The target is a STAS/SEC14 domain-containing protein from Hymenobacter.

Target sequence: MLINYLLDGDGSCCTLTFEEADGWLRATWRGHVDAPEAMRGAENYLAQAGAFHCPYLLNDNVALQGSWFDSVEWLERVWLPQALQRGLHYVAHVVQADTHTDILTLTFPEPLVGVLELQIFHQVAEAEEWLRSCQQRAALE

Starting nanobody, numbered sequentially along the chain: QLQLVESGGGLVQAGGSMRLSCAASRNISYFLVGWHRQAPGKQRELVAKIYKTSTDYADSVKGRFTISRDNTKNTVYLQMNSLKVEDTAVYYCAAWALFSPDAYWGQGTQVTVSS

Folding the sequences together gives this model.
Amino acid sequence: MLINYLLDGDGSCCTLTFEEADGWLRATWRGHVDAPEAMRGAENYLAQAGAFHCPYLLNDNVALQGSWFDSVEWLERVWLPQALQRGLHYVAHVVQADTHTDILTLTFPEPLVGVLELQIFHQVAEAEEWLRSCQQRAALE
Amino acid sequence: QLQLVESGGGLVQAGGSMRLSCAASRNISYFLVGWHRQAPGKQRELVAKIYKTSTDYADSVKGRFTISRDNTKNTVYLQMNSLKVEDTAVYYCAAWALFSPDAYWGQGTQVTVSS
């Protein structure tokens, strides 16, 4: 099922899709997204995710430009508890390969174990493989 | 933008102690903050990380190093005790927030442990 969300005519957007063949929601970000646009996209997830009760999110930032530092506190304090309430449990976060980020710092924060599993990837294919492994683990539980 | 500035490095004798500071230009209480180090000719490695009250350490520094933070000063510390020559490296502070597309890095501070 396709759910499209277009932000601004300035070339920035966020789309939300349900990948029926794979069984996960996918957020795709493009262009220069600022904190208000990031918050609107995150709110759209909350509005749509309840209908799916989908624990899997692929958050694709490969085409994202810019920074949304100012939304970080809101995401953790306000958005995350609501996303968890809607069944979110696994997030594959895809970042641009050309970042100067050390991937080891970005791997999984221990305090989220048992609440949210989040992993960071430089390629969508790796993120998809990880989400499939999570689905296989969840099927055994 | 977030700026991170490391300080406290320098020369120290083996067996000694040193405390590094990572001062942030803005509130980082919602960030995963890590100390990494890079010795000459080696790859950068995670030394310690902190998220809220949860901490974790590389095996090579467990029991000798302690990461902590003071959110009122937007500062994260690395207390390094029982220093060894092999602890010699440039030490980097890094910060990352949940769902952020970017991590932020400091420029590094040199730690040199002499025998």

All structures and binding outcomes here are computed predictions, and none has been measured.

The binder's Leu32, in CDR1, grazes target Thr107 and Pro109, and its Ala103, in CDR3, grazes target Thr101 and Leu106. Does a candidate with L32K and A103T bind better or worse than the starting design?

Worse; predicted binding drops, and no reliable pose emerges. A lysine charge may be awkward so near the interface, but either substitution could be responsible.

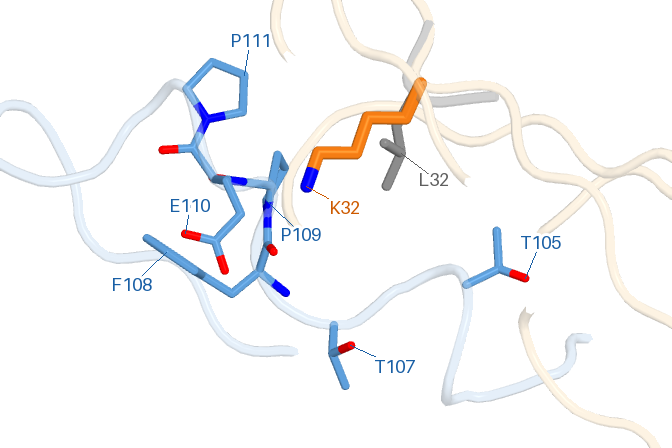
L32K overlaid on the starting pose near target Thr107 and Pro109, with the old side chain gray, the new one orange and target residues blue. In every panel, a dashed line is a polar contact in that particular model; only those that persist from model to model count as bonds in the text.

Binder Leu32 brushes target Thr107 and Pro109, while CDR3's Trp96 covers target Leu106, Leu118 and Ile120. In CDR2, Ser54 meets target Pro111, and Asp56 sits near the target's like-charged Glu110. What do L32I, S54I, D56R and W96Y mean for engagement?

Probably no change, by prediction, so the starting design remains the current lead. Arg56 forms a salt bridge with target Glu110, but Tyr96 keeps only target Leu106, Ile54 loses steady contact and Ile32 stays marginal. Better charge pairing and new contacts elsewhere in CDR3 may offset the lost packing.

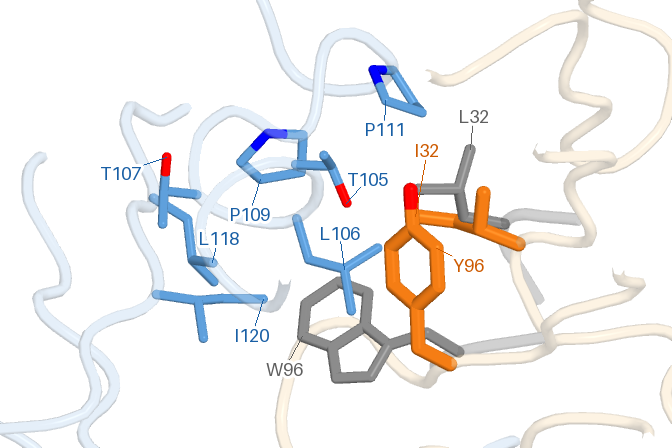
W96Y and L32I near target Leu106, Pro109, Leu118 and Ile120.

Binder Lys52 forms a salt bridge with target Glu76, and binder Asp56 lies near target Glu110. Do K52T and D56Y cost anything in binding?

Yes, some predicted binding is lost, and the pose is uncertain. Threonine cannot replace lysine's positive charge, a plausible cause, although D56Y may contribute.

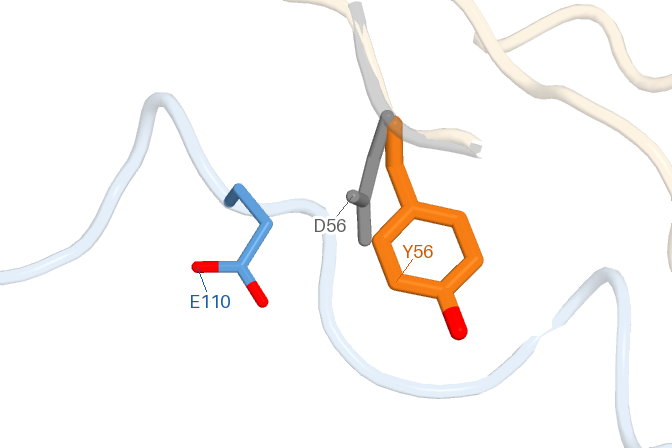
D56Y overlaid on the earlier pose beside target Glu110.

In CDR1, Phe31 rests on Phe69 and Val72 of a target helix, while Leu32 skims target Thr107 and Pro109. Would F31Y with L32V make a stronger or a weaker candidate?

Much weaker, the prediction suggests, with no dependable pose. Tyrosine's hydroxyl may suit this nonpolar patch poorly, though its effect cannot be separated from valine's.

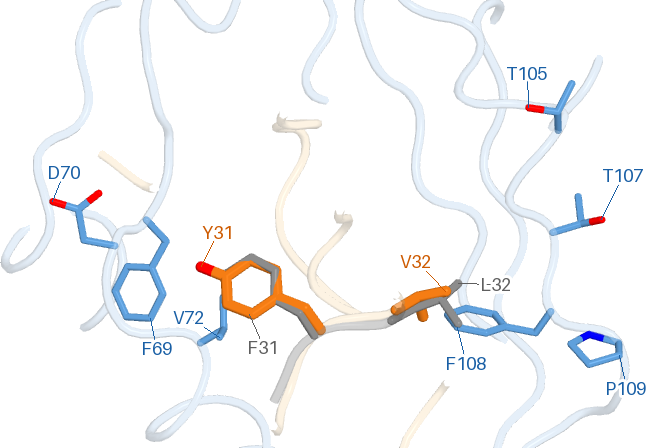
F31Y and L32V near target Phe69, Val72, Thr107 and Pro109.

Binder Tyr30 lies against target Glu73 and Glu76. Binder Tyr51 hydrogen-bonds to that same Glu76 and touches target Pro109 and Pro111. Is binding better or worse with Y30I and Y51M?

Far worse; predicted binding falls sharply, and the binder cannot be placed with confidence. Removing both rings, along with the hydroxyl that could bond to target Glu76, probably weakens the hold on this helix.

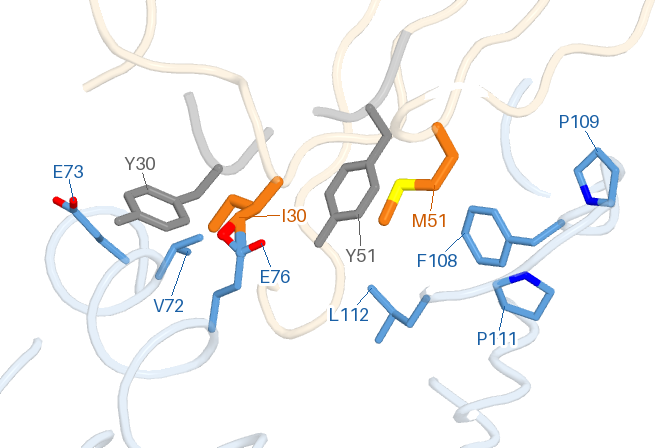
Y30I and Y51M near target Glu73, Glu76, Pro109 and Pro111.

Binder Tyr30 and Phe31 line the target helix from Phe69 to Glu76. CDR2's Lys49 bonds to the backbone of target Phe108, and CDR3's Asp102 grazes target Gly66, Ser67, Thr99 and Thr101. How do Y30N, F31R, K49R and D102E affect engagement?

Much weaker engagement is predicted, without a trustworthy pose. Putting polar and charged groups in place of the CDR1 rings seems a likelier cause than the conservative substitutions at 49 and 102.

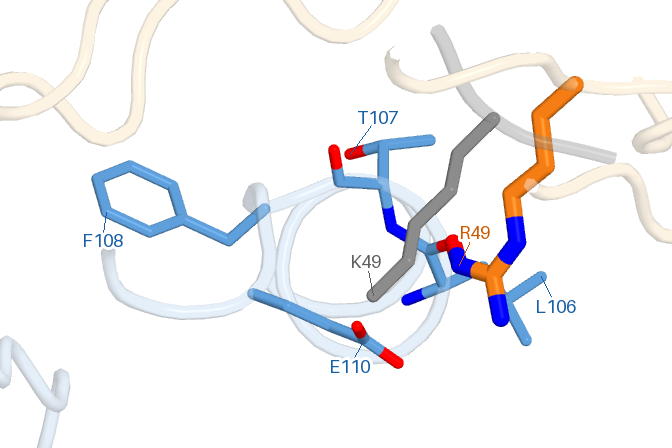
K49R near target Leu106, Thr107, Phe108 and Glu110.

Binder Lys52 pairs with target Glu76, and CDR3's Ser100 makes a backbone hydrogen bond to His93 on a target strand. Is there a binding cost to K52R and S100T?

No, the candidate gains predicted binding and becomes the current lead. Arg52 keeps the salt bridge, and Thr100 keeps the backbone bond while reaching target Trp68, perhaps through its extra methyl group. Binder Asp102 also gains a bond to target Ser67, although binder Tyr51, Ser54 and Trp96 shed some packing. Neither substitution can take sole credit.

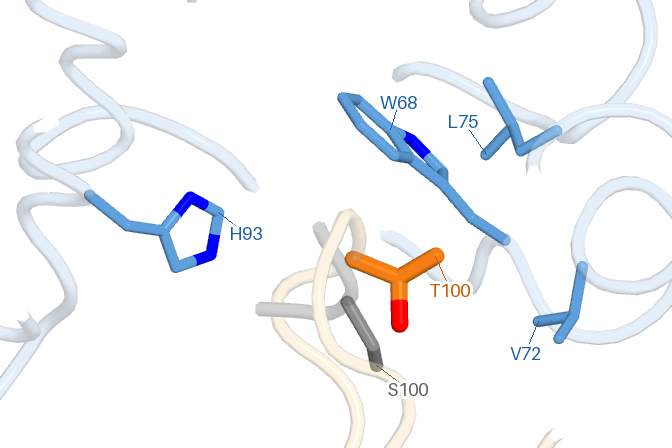
S100T near target Trp68, Val72, Leu75 and His93.

Binder Tyr30 leans on target Glu73 and Glu76, while binder Asp56 now has no steady partner. Would Y30W with D56E be stronger or weaker?

Stronger, according to the prediction, and both are carried forward. Trp30 keeps those contacts and extends to target Arg77, while Glu56 only brushes target Glu110. The larger ring may help by covering more of the helix, though it is not tested alone.

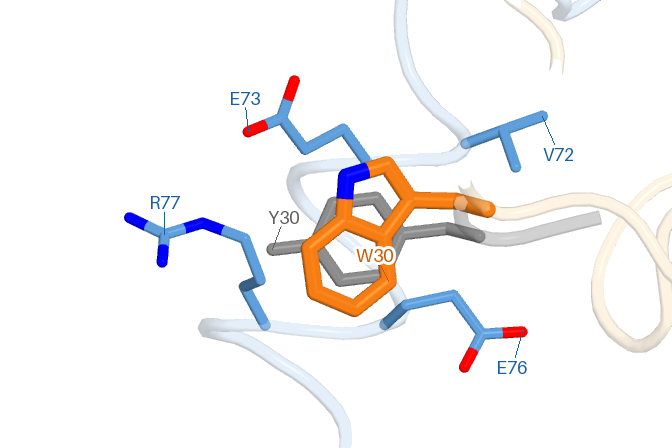
Y30W near target Val72, Glu73, Glu76 and Arg77.

In the current lead, Thr100 touches target Trp68 and Val72, and Asp102 hydrogen-bonds to target Ser67 and the backbone of target Trp68. Does a candidate with T100S and D102Q bind better or worse?

Worse; computed binding drops. Ser100 makes a backbone bond to target His93 but gives up the packing, and Gln102 finds no lasting contact. Both the missing methyl and the missing carboxylate, a strong hydrogen-bond acceptor, may matter.

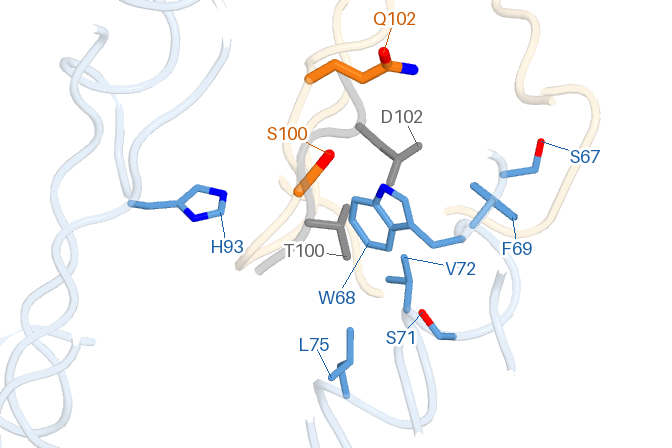
T100S and D102Q near target Ser67, Trp68, Val72 and His93.

Within CDR3, Trp96 touches target Ile120, and Phe99 sits among target Leu75, Glu76, Leu80, Leu116 and Leu118. Binder Asp102 holds target Ser67 and Trp68, and binder Ala103 meets target His100. What follows for engagement from W96L, F99M, D102E and A103S?

Stronger engagement is expected, making this the current lead. Leu96 contacts target Leu106 and Ile120, Met99 retains target Leu75 and Leu80, Glu102 preserves the hydrogen bonds, and Ser103 has no steady partner. Binder Pro101 trades target Leu64 and Trp68 for His93 and Val95, and binder Thr100 gains a backbone bond to target Asn61. Slimmer hydrophobic side chains may let the loop settle better, but the gain belongs to the whole set.

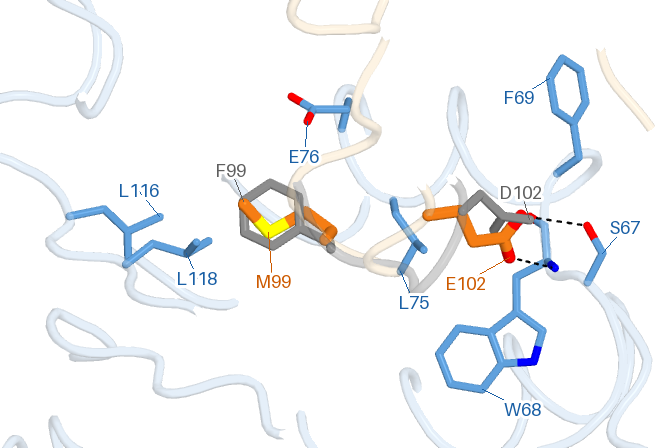
F99M and D102E near target Ser67, Trp68, Leu75 and Leu118.

CDR3's Ala97 sits against target Val72, and its Ser103 makes no consistent contact. Do A97I and S103Q cost any binding?

Yes, a great deal in the prediction, which yields no reliable pose. Branched isoleucine may crowd a space that suits alanine, though glutamine could also contribute.

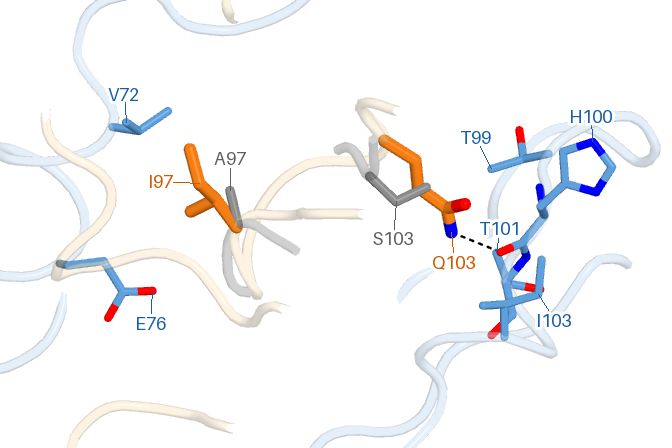
S103Q and A97I near target Val72, Glu76, His100 and Thr101.

Binder Trp30 spans target Glu73, Glu76 and Arg77, and binder Glu102 bonds to target Ser67 and Trp68. Would W30Y and E102S give a stronger or a weaker candidate?

Weaker, as modelled. Tyr30 reaches the same residues, but Ser102 loses hold of the target loop. Serine may be too short and lack the charge for those bonds, although the smaller ring at 30 could also matter.

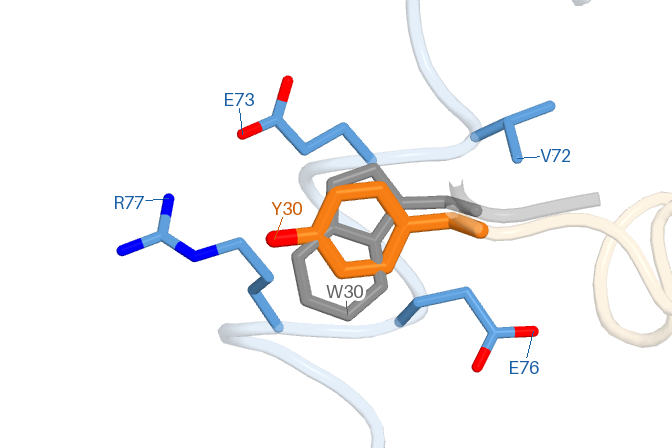
W30Y near target Glu73, Glu76 and Arg77.

Binder Tyr51 hydrogen-bonds to target Glu76 and nestles against target Pro109, Pro111 and Leu112, while binder Ser103 lacks a regular partner. Is binding better or worse with Y51F and S103R?

Far worse; modelled binding drops steeply, and the pose is unresolved. Phenylalanine lacks the hydroxyl for that bond, and bulky arginine may not fit at 103. Either could explain the loss.

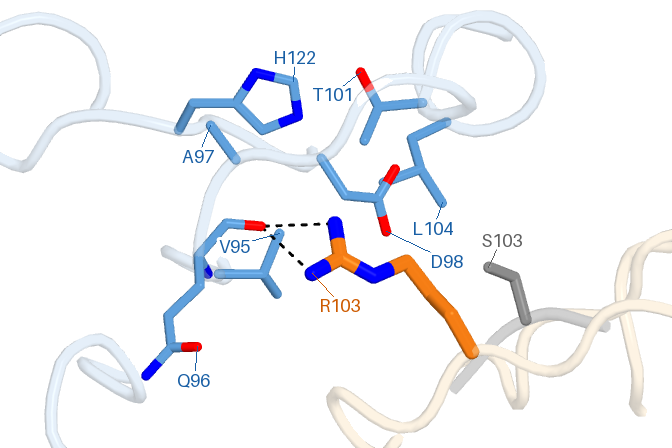
S103R near target Val95, Asp98, Thr101 and Leu104.

Binder Phe31 contacts target Phe69 and Val72, and CDR3's Pro101 lies on target His93, Val95 and Ile120. What is the consequence of F31M and P101I for engagement?

Much weaker engagement is predicted. Met31 has no stable contact, whereas Ile101 keeps proline's partners and adds target Thr101. Binder Trp30 picks up target Phe69 and Val72, but binder Arg52 loses its salt bridge and Ala97 its packing. The ring at 31 may help seat the binder on the helix, and proline's rigidity may help shape CDR3.

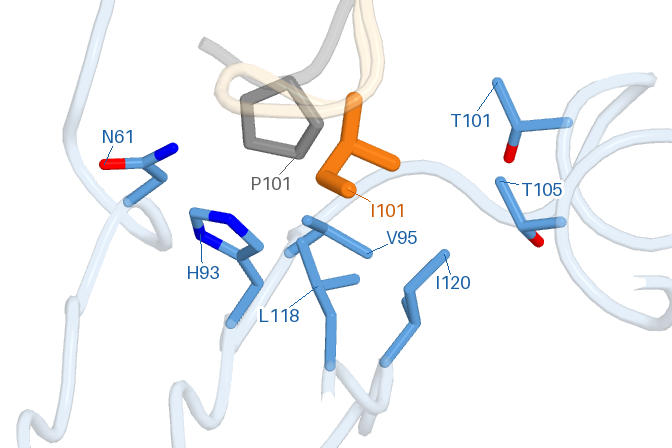
P101I near target His93, Val95, Thr101 and Ile120.

Binder Trp30 covers target Glu73, Glu76 and Arg77, and binder Arg52 pairs with that Glu76. CDR3's Ala97 and Tyr104 touch target Val72 and Phe69, respectively. Do W30K, R52N, A97V and Y104I carry a binding cost?

Yes, a large predicted one, with no convincing pose. All four face the same helix, so lost aromatic surface, a lost salt bridge and crowding at 97 may add up.

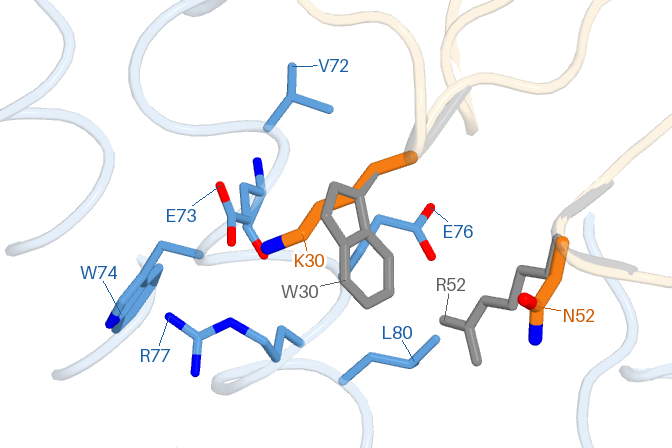
W30K and R52N overlaid on the earlier pose near target Glu73, Glu76 and Arg77.

Binder Trp30 rests on target Glu73, Glu76 and Arg77, and binder Met99 on target Leu75 and Leu80. Binder Thr100 and Glu102 together engage target Asn61, Ser67 and Trp68. Would restoring the starting residues with W30Y, M99F, T100S and E102D make a stronger or a weaker candidate?

Weaker, it seems from the prediction, and the pose shifts. Phe99 touches more of the target and Asp102 keeps the loop bonds, but Tyr30 loses target Arg77, Ser100 bonds to target His93 instead of Asn61, and binder Pro101 leaves target His93 and Val95. How CDR3 sits as a whole may matter more than how much one side chain touches.

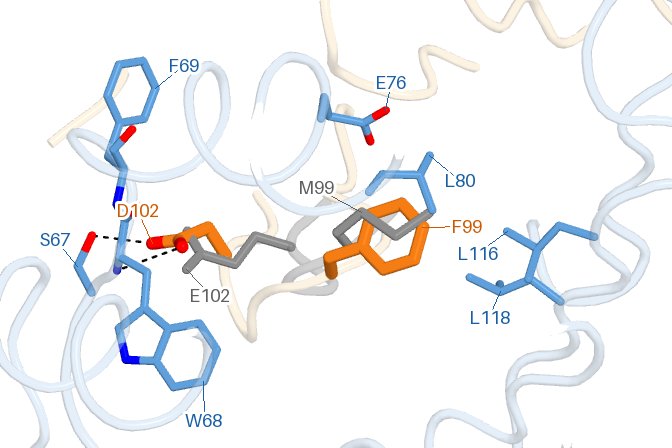
M99F and E102D near target Ser67, Trp68, Leu80 and Leu118.

Which design comes out best overall?

The candidate carrying Y30W, K52R, D56E, W96L, F99M, S100T, D102E and A103S is predicted to bind far better than the start, with a confidently modelled interface.

Final sequence: QLQLVESGGGLVQAGGSMRLSCAASRNISWFLVGWHRQAPGKQRELVAKIYRTSTEYADSVKGRFTISRDNTKNTVYLQMNSLKVEDTAVYYCAALALMTPESYWGQGTQVTVSS

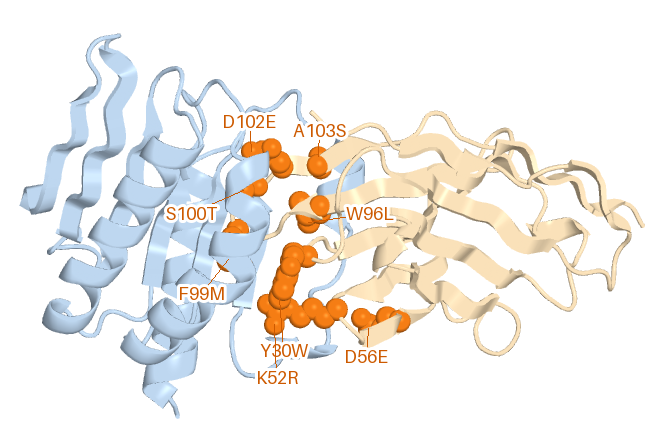
The whole final complex, with the target pale blue, the binder pale orange and side chains that differ from the start as orange spheres.

What does this target want from a binder?

Along the target helix from Phe69 to Arg77, the predictions favor aromatic binder residues, Trp30, Phe31 and Tyr104, with a small Ala97. Target Glu76 appears best served by a hydroxyl from binder Tyr51 and a positive charge at binder position 52. In CDR3, they favor moderately sized hydrophobic residues, Leu96 and Met99, with Pro101 against target His93, Val95 and Ile120. Binder Thr100 and an acidic residue at 102 suit the target loop at Ser67 and Trp68.

The predictions argue against removing the CDR1 rings, adding polarity at binder position 31, enlarging 97, or giving up the hydroxyl at 51 or the charges at 52 and 102. Because every candidate combines substitutions, each of these preferences remains an inference.